# Side-chain preferences of a minibinder against FliW

The target is the flagellar assembly factor FliW from Thermotogales: MIYKTKLGEIDIRDEDILYFNEGIPGFTHLRKFALIPIQNQPIQWLTSIEDPFVALPVVDPWLVCIDYSLTLTDEDIQDLDIKDKNDVGILSILTIPKGCPEKTTINLLAPIVINLKNRKAKQIIQENSSYSVKHLVKDEIERSQSLLKKSKTGSE

The starting design is a 65-residue minibinder: MEIEFSGLLFSKATREFLERIAEELGFEDFEIDGDREKLRKVLRKAMEKILKLLSSSSIFSIFFQ

Co-folded model of the target and the binder:
């Protein structure tokens, strides 16, 4: 079906719609989104199909923070009806300041978690986590590259 | 520090991005779940490209429309 989105009019199949039954903080009235890839790019658009002014840039957090760790609670597993951890997709929201894209931050505290089988999705807030909603992507990538550089064959 | 990689932790878009980088680096038999040394090199290059992407104002003009 064709939807009016921030990215223009896009044909989105019913099976590709993501259902946020509680919305996303800041957009609690918007329940239906789609992931729109950017060709040959790791950043995707989490795009509302209900409001043509709302789209959020998202990225796999392991491309920024190589040692990222996420633990889902029993409540999160029940809310998303997760039966196999291999059916889980994880994406983190980027904040890209106008005119200063080098100051882009990533929300590592509250990732988007998707059950890829039933397309239920939720923004999960990690209680008792040392992660922040504002990690500078440049700093995290520099730290991650240092970690990748120090690894040796066999230990990593 | 131990780093774990899983196919489920990388989306289809991410997998395609990493495979393109592997091609650029000349890896003929690259698999995300395979040779960890090749994956490490691909990931370091991927992170360089992300920094370059985020330094370009032209791709992000649609964020501010």
């Amino acid at each position: 079906m064709i939807y009016k989105t921030k990215l223009g009019e896009i044909d989105i199949r019913d099976e590709d719609i993501l259902y946020f039954n509680e919305g996303i903080p800041g957009f609690t009235h918007l329940r239906k989104f789609a992931l729109i890839p950017i060709q040959n790019q790791p950043i995707q658009w989490l795009t509302s199909i209900e409001d043509p002014f709302v789209a959020l840039p998202v990225v796999d957090p392991w491309l920024v923070c190589i040692d990222y760790s996420l633990t889902l609670t029993d409540e999160d597993i029940q809310d998303l009806d997760i039966k196999d951890k291999n059916d889980v997709g994880i994406l983190s929201i980027l904040t890209i300041p106008k005119g200063c894209p080098e100051k882009t931050t990533i929300n590592l505290l509250a990732p988007i978690v998707i059950n890829l089988k039933n397309r239920k999705a939720k923004q999960i807030i990690q209680e008792n986590s040392s992660y922040s909603v504002k990690h500078l992507v440049k700093d995290e990538i520099e730290r991650s590259q240092s970690l990748l550089k120090k690894s040796k064959t066999g230990s990593e | 520090m131990e780093i774990e990689f899983s196919g489920l932790l990388f989306s289809k878009a991410t997998r395609e991005f990493l495979e393109r980088i592997a091609e650029e680096l000349g890896f003929e038999d690259f698999e995300i779940d395979g040779d960890r040394e090749k994956l490490r090199k691909v990931l370091r290059k991927a992170m360089e490209k992300i920094l370059k992407l985020l330094s370009s104002s032209s791709i992000f003009s649609i964020f501010f429309q």

The binder's first helix lies near target N40–Q44, D60 and L63. Its second follows the target helix from V137 to S151, and its third meets target W45, P57 and I96. All structures and outcomes here are computational predictions, untested by experiment.

Each trial is compared with the incumbent, the best design so far, which is initially the starting design. Mutations always refer to the binder.

## Trial 1

Our model estimates that F5D/R36Q/E48D leaves binding about the same, so the incumbent stays. All are peripheral: the new D5 only grazes target W62 and Y68, position 36 remains free, and the shortened acid at 48 still brushes target Q145.

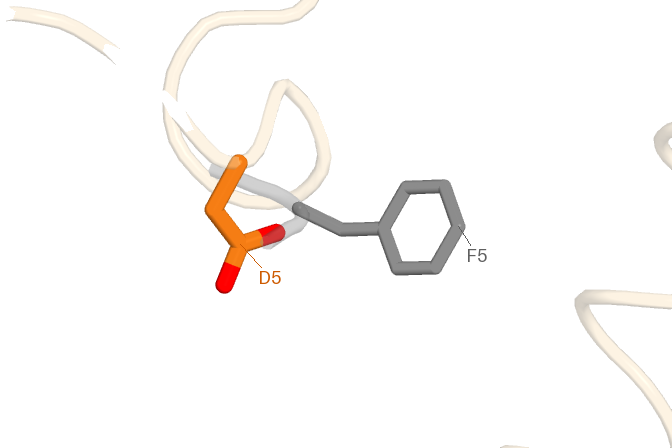
F5D, with old side chains gray and new ones orange; target residues, blue in close-ups, are too distant to appear. Here and below, any dashes link polar atoms that lie close in one sampled model; the description keeps to bonds found in a majority of the models.

## Trial 2

Put simply, I3F/T14S/D29G is predicted to stick about as tightly as the incumbent, which remains. In the binder's first strand, the previously unengaged position 3 now touches target I77, I82 and K85 and forms a backbone hydrogen bond with target L72. Serine at 14 preserves threonine's hydrogen bond to target D60 but loses its nonpolar contacts, possibly offsetting the gain.

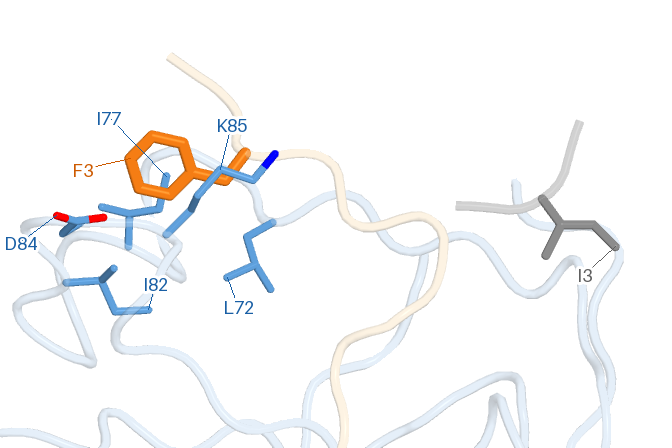
I3F with target L72, I77, I82 and K85.

## Trial 3

Against the target, R36M/R40L/F64A makes for a worse predicted binder and is dropped. Leucine at 40, in the second helix, keeps target L148 but trades S151 for K152. Alanine at the binder's tail loses phenylalanine's contact with target K98. Either change could be costly, while position 36 stays unengaged.

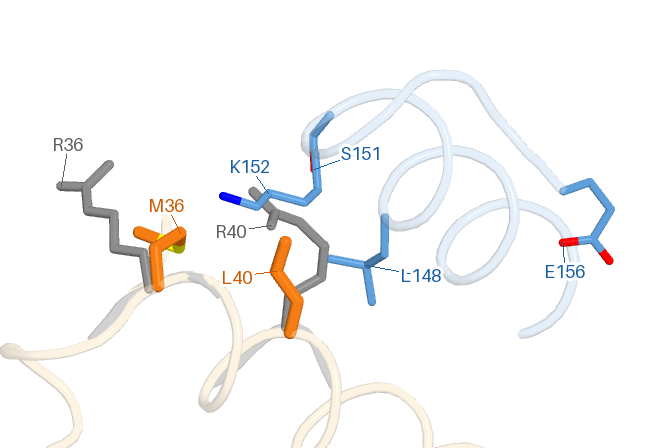
R40L and R36M with target L148, S151 and K152.

## Trial 4

The model estimates that L8V/R40S/L54S diminishes binding, and the incumbent stays. At the end of the second helix, binder L54 rests against target T104 and V137 and hydrogen-bonds to E102, backbone to backbone. Serine exchanges all this for a contact with target P101, probably leaving a nonpolar patch underfilled. New contacts from binder V8 to target I66 and binder S40 to target Q145 do not rescue the design.

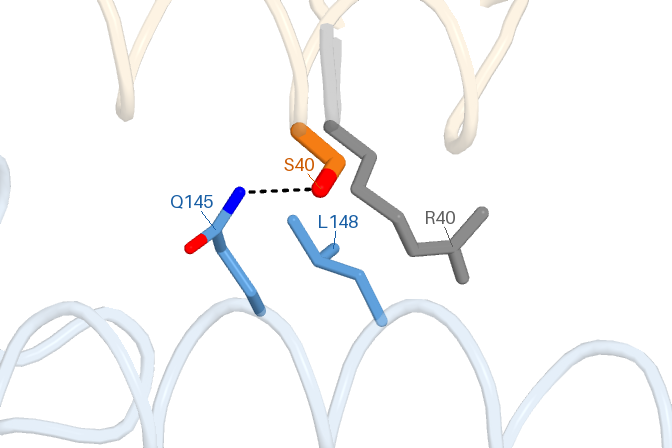
R40S with target Q145 and L148.

## Trial 5

I3F/R20M/M47K is expected to make the binder stick less tightly and is discarded. Binder M47, midway along the second helix, nestles among target L63, I66, I141, S144, Q145 and L148. Lysine keeps most of these and hydrogen-bonds to the target backbone at W62 and L63, but partly burying its charge may be expensive. Methionine at 20 also gives up arginine's hydrogen bond to target N40, while binder F3 again reaches target L72.

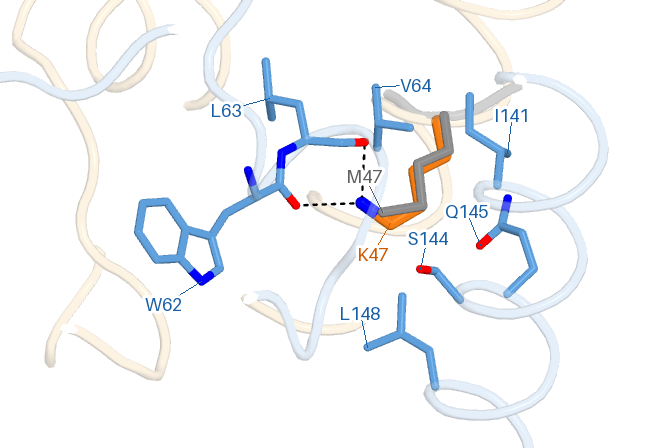
M47K with target W62, L63, I141 and Q145.

## Trial 6

L8G/L51K/L54F makes for an essentially unchanged binder in the prediction, so the incumbent stands. Phenylalanine at 54 keeps leucine's contacts and adds target I43 and I96, suggesting room for a larger hydrophobe. Lysine at 51 touches target K138 and I141 as leucine does, presumably through its aliphatic stem.

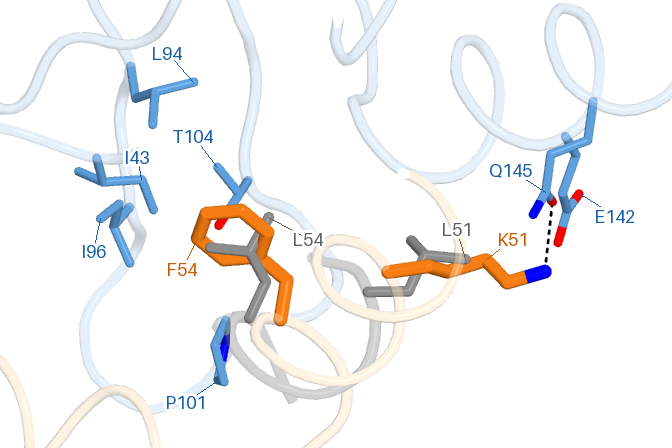
L54F and L51K with target I43, I96, T104 and E142.

## Trial 7

By the model's estimate, M47Q/S56F/I62L barely changes binding, and it is not retained. Glutamine at 47 loses much of methionine's packing but hydrogen-bonds to target Q145 and the L63 backbone. An uncharged, unbranched side chain of similar length may therefore be an adequate substitute. Binder position 62 moves from target W45 to L7, and position 56 stays free.

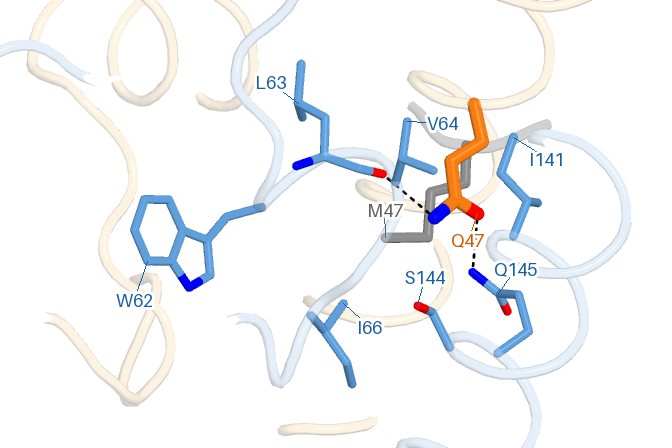
M47Q with target L63, I141 and Q145.

## Trial 8

L9F/R20Y/L43F is predicted to loosen the binder's hold and is dropped. Phenylalanine at loop position 9 adds target I90 to W62, and at 43 it adds target L63 and I66 to L148. Tyrosine at 20 still touches target N40 but without a hydrogen bond, and binder R44 loses target L148. The contacts do not clearly explain the decline.

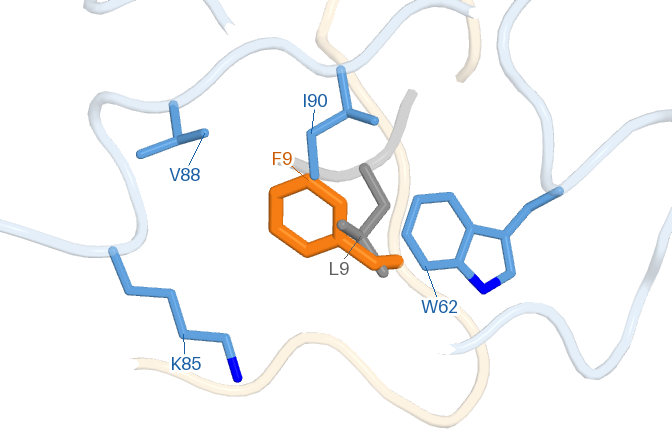
L9F with target W62, K85, V88 and I90.

## Trial 9

Against FliW, F17Y/R20E/I50N makes for a worse modelled binder, leaving the incumbent in place. Asparagine at 50 replaces isoleucine's nonpolar contacts with target P42, L63 and I141 by a hydrogen bond to the L63 backbone, plausibly a poor exchange. In the first helix, tyrosine at 17 extends to target N40, which glutamate at 20 hardly reaches. The binder repositions and loses its hydrogen bonds to target D60.

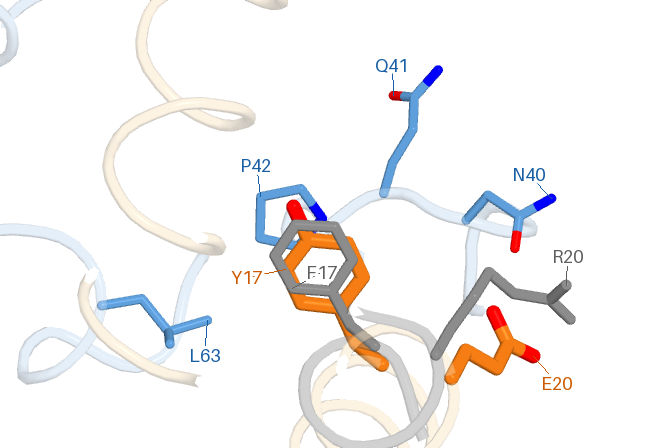
F17Y and R20E with target N40, Q41 and P42.

## Trial 10

Our model estimates that R36Y/M47V/F63E weakens binding, so it is set aside. Short, branched valine at 47 retains only target I141. Glutamate at 63, in the third helix, abandons the hydrophobic surface of target W45, P57 and I96 that phenylalanine covers. Both losses probably contribute, and the binder settles differently, although tyrosine at 36 gains target L148 and S151.

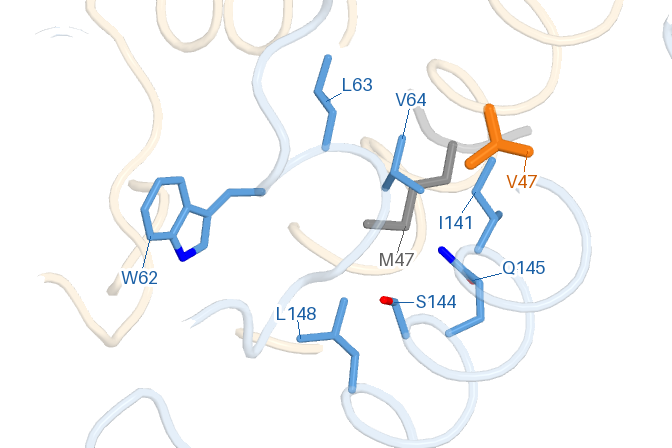
M47V with target L63, I141 and L148.

## Trial 11

Put simply, M47L/E48L/L54N is predicted to stick far less tightly, and it is discarded. Asparagine at 54 only skims target P101, E102 and T104, losing V137 and the backbone hydrogen bond. As with serine, a small polar group appears unsuited here. Leucine at 47 gains target V64 but loses I66 and L148, which may add to the cost, while leucine at 48 leans on target Q145.

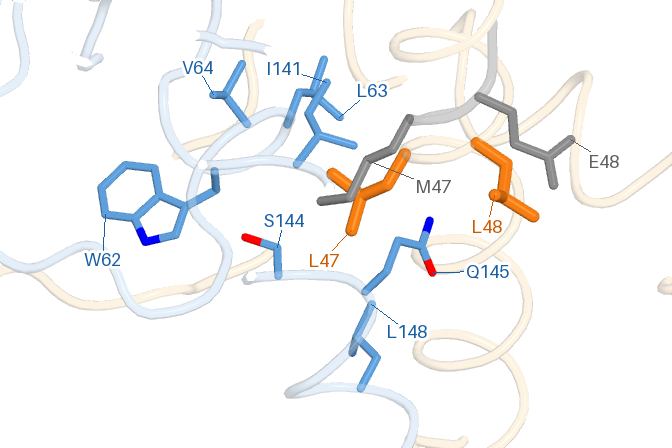
M47L and E48L with target L63, V64, I141 and Q145.

## Trial 12

L9I/F17Y/L54F makes for a binder predicted to match the incumbent, which stays. Isoleucine at 9 keeps target W62, tyrosine at 17 adds target N40, and phenylalanine at 54 again adds target I43 and I96. The tolerance of F17Y here points towards its companion mutations as the trouble in trial 9.

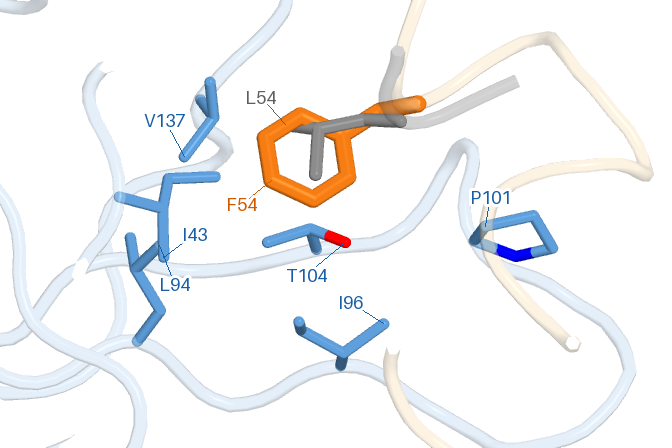
L54F with target I43, I96, T104 and V137.

## Trial 13

The model estimates that A13G/R20Y/F64H has little effect on binding, and the incumbent remains. Glycine at 13 recedes from target Q44, histidine at 64 trades target K98 for a faint touch on I96, and tyrosine at 20 again lacks the hydrogen bond to target N40. That bond therefore seems dispensable, as do those to target D60, also lost here.

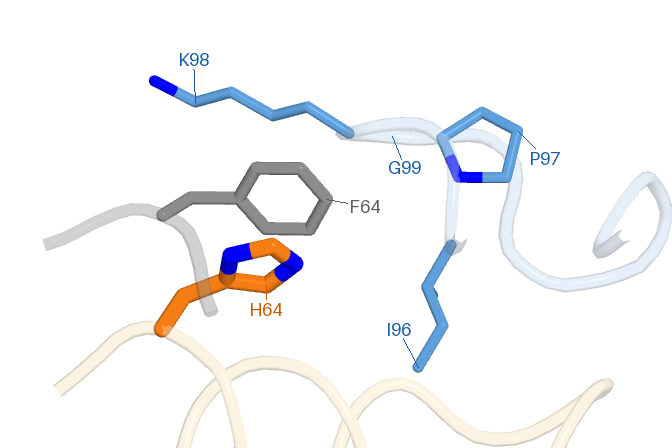
F64H with target I96, P97 and K98.

## Trial 14

M1K/F10K/L54I is expected to stick about as well as before and is not carried forward. Binder K1 gains a backbone hydrogen bond to target D74, and binder K10 leaves target W62 for N86. Isoleucine at 54 keeps only target V137, suggesting that hydrophobic bulk matters more there than the backbone bond to target E102.

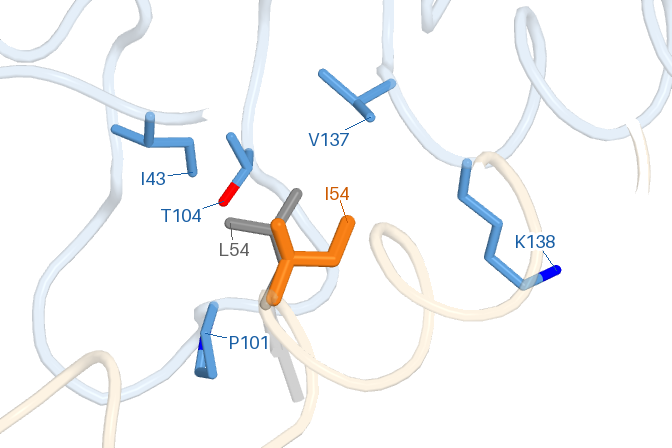
L54I with target T104, V137 and K138.

## Trial 15

Against the target, I3F/S6P/L51K makes for a better predicted binder and becomes the incumbent. The ring of binder F3 enters a largely hydrophobic pocket of target W62, L70, L72, K85, V88 and I90. Backbone hydrogen bonds from binder F3 to target L70 and binder M1 to target L72 pair the two strands. Lysine at 51 keeps leucine's contacts and adds a salt bridge to target E142.

Neither I3F nor L51K accompanied an improvement earlier, when these pocket and salt-bridge contacts were absent. Proline at 6 touches nothing on the target but may stiffen the loop that positions the strand; its contribution is not isolated.

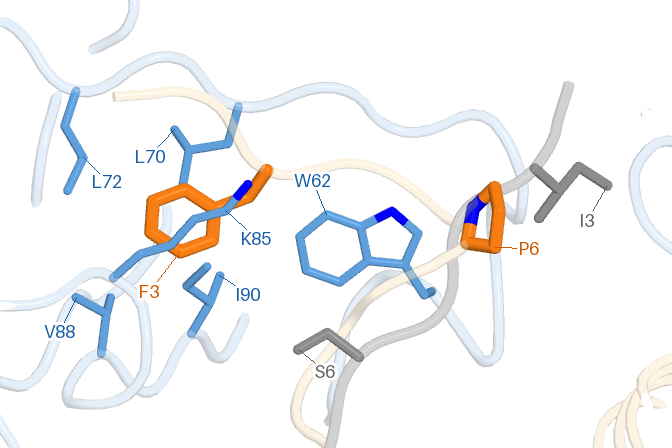
I3F and S6P with target W62, L70, L72, V88 and I90.

## Trial 16

Our model estimates that E2N/I50L/L53F boosts binding further, making it the new incumbent. Where glutamate at 2 merely touches target T71, asparagine hydrogen-bonds to it and to S69, plausibly securing the strand pairing. Leucine at 50 keeps target I141 and exchanges P42 and L63 for I43. Phenylalanine at 53 extends from target Q41 to I43 as well, so both helix mutations cover the same hydrophobic side chain. The credit cannot be divided among them.

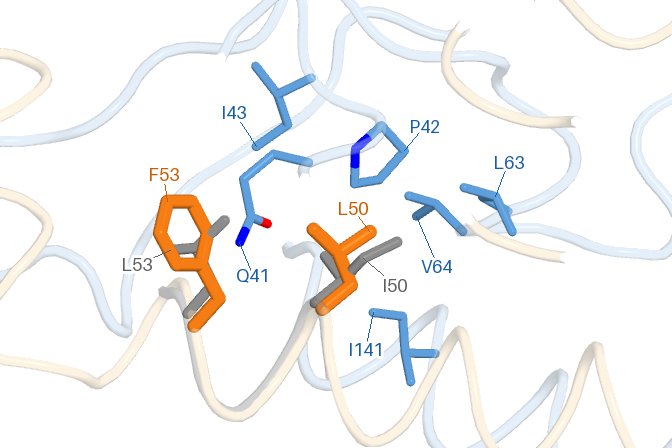
I50L and L53F with target Q41, I43 and I141.

## Trial 17

F5L/R40N/F64K is predicted to make the binder stick less tightly, so the incumbent stays. Asparagine at 40 keeps target L148 but loses arginine's hydrogen bond to target S151, perhaps for lack of reach. Lysine at 64 gives up target I96, P97 and K98, possibly repelled by the last. Leucine at 5 keeps target I66 and adds W62.

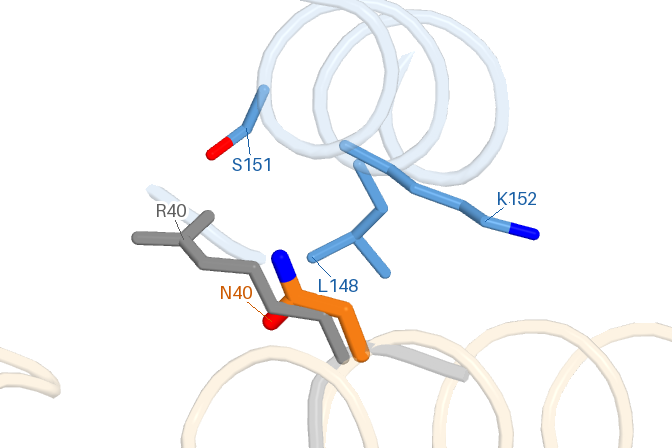
R40N with target L148, S151 and K152.

## What the target asks of a binder

The best design comes from trial 16, carries E2N/I3F/S6P/I50L/L51K/L53F, and is predicted to bind far better than the start, with a confidently modelled interface: MNFEFPGLLFSKATREFLERIAEELGFEDFEIDGDREKLRKVLRKAMEKLKKFLSSSSIFSIFFQ

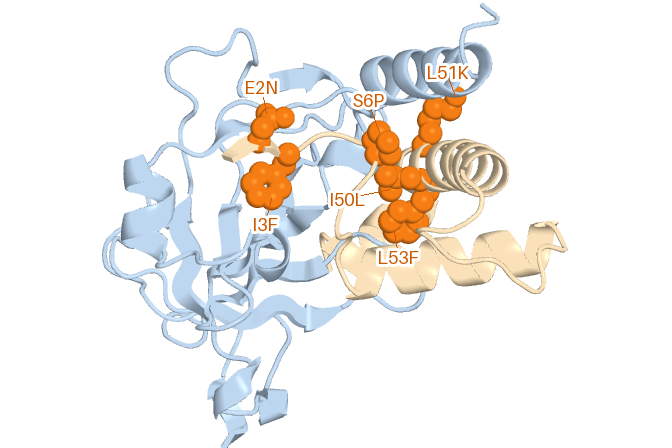
The final complex, with the target pale blue, the binder pale orange and the changed side chains as orange spheres.

The predictions favor an N-terminal strand paired with target L70–L72, with phenylalanine at binder position 3 in the pocket beside target W62 and asparagine at 2 bonding to target S69 and T71. These features appear alongside proline at 6.

Along the binder's second helix, they favor flexible methionine at 47, with glutamine tolerated, and hydrophobes at 50, 53 and 54 against target I43, I141 and V137. Lysine at 51 suits target E142, and arginine at 40 reaches target L148 and S151. At the binder's C-terminus, phenylalanines at 63 and 64 cover target W45, P57 and I96–K98.

The changes to avoid, with the caveat that each was tested alongside others, are small polar residues at binder positions 50 and 54, charged or branched residues at 47, replacement of arginine at 40, an acid at 63, and loss of the ring at 64.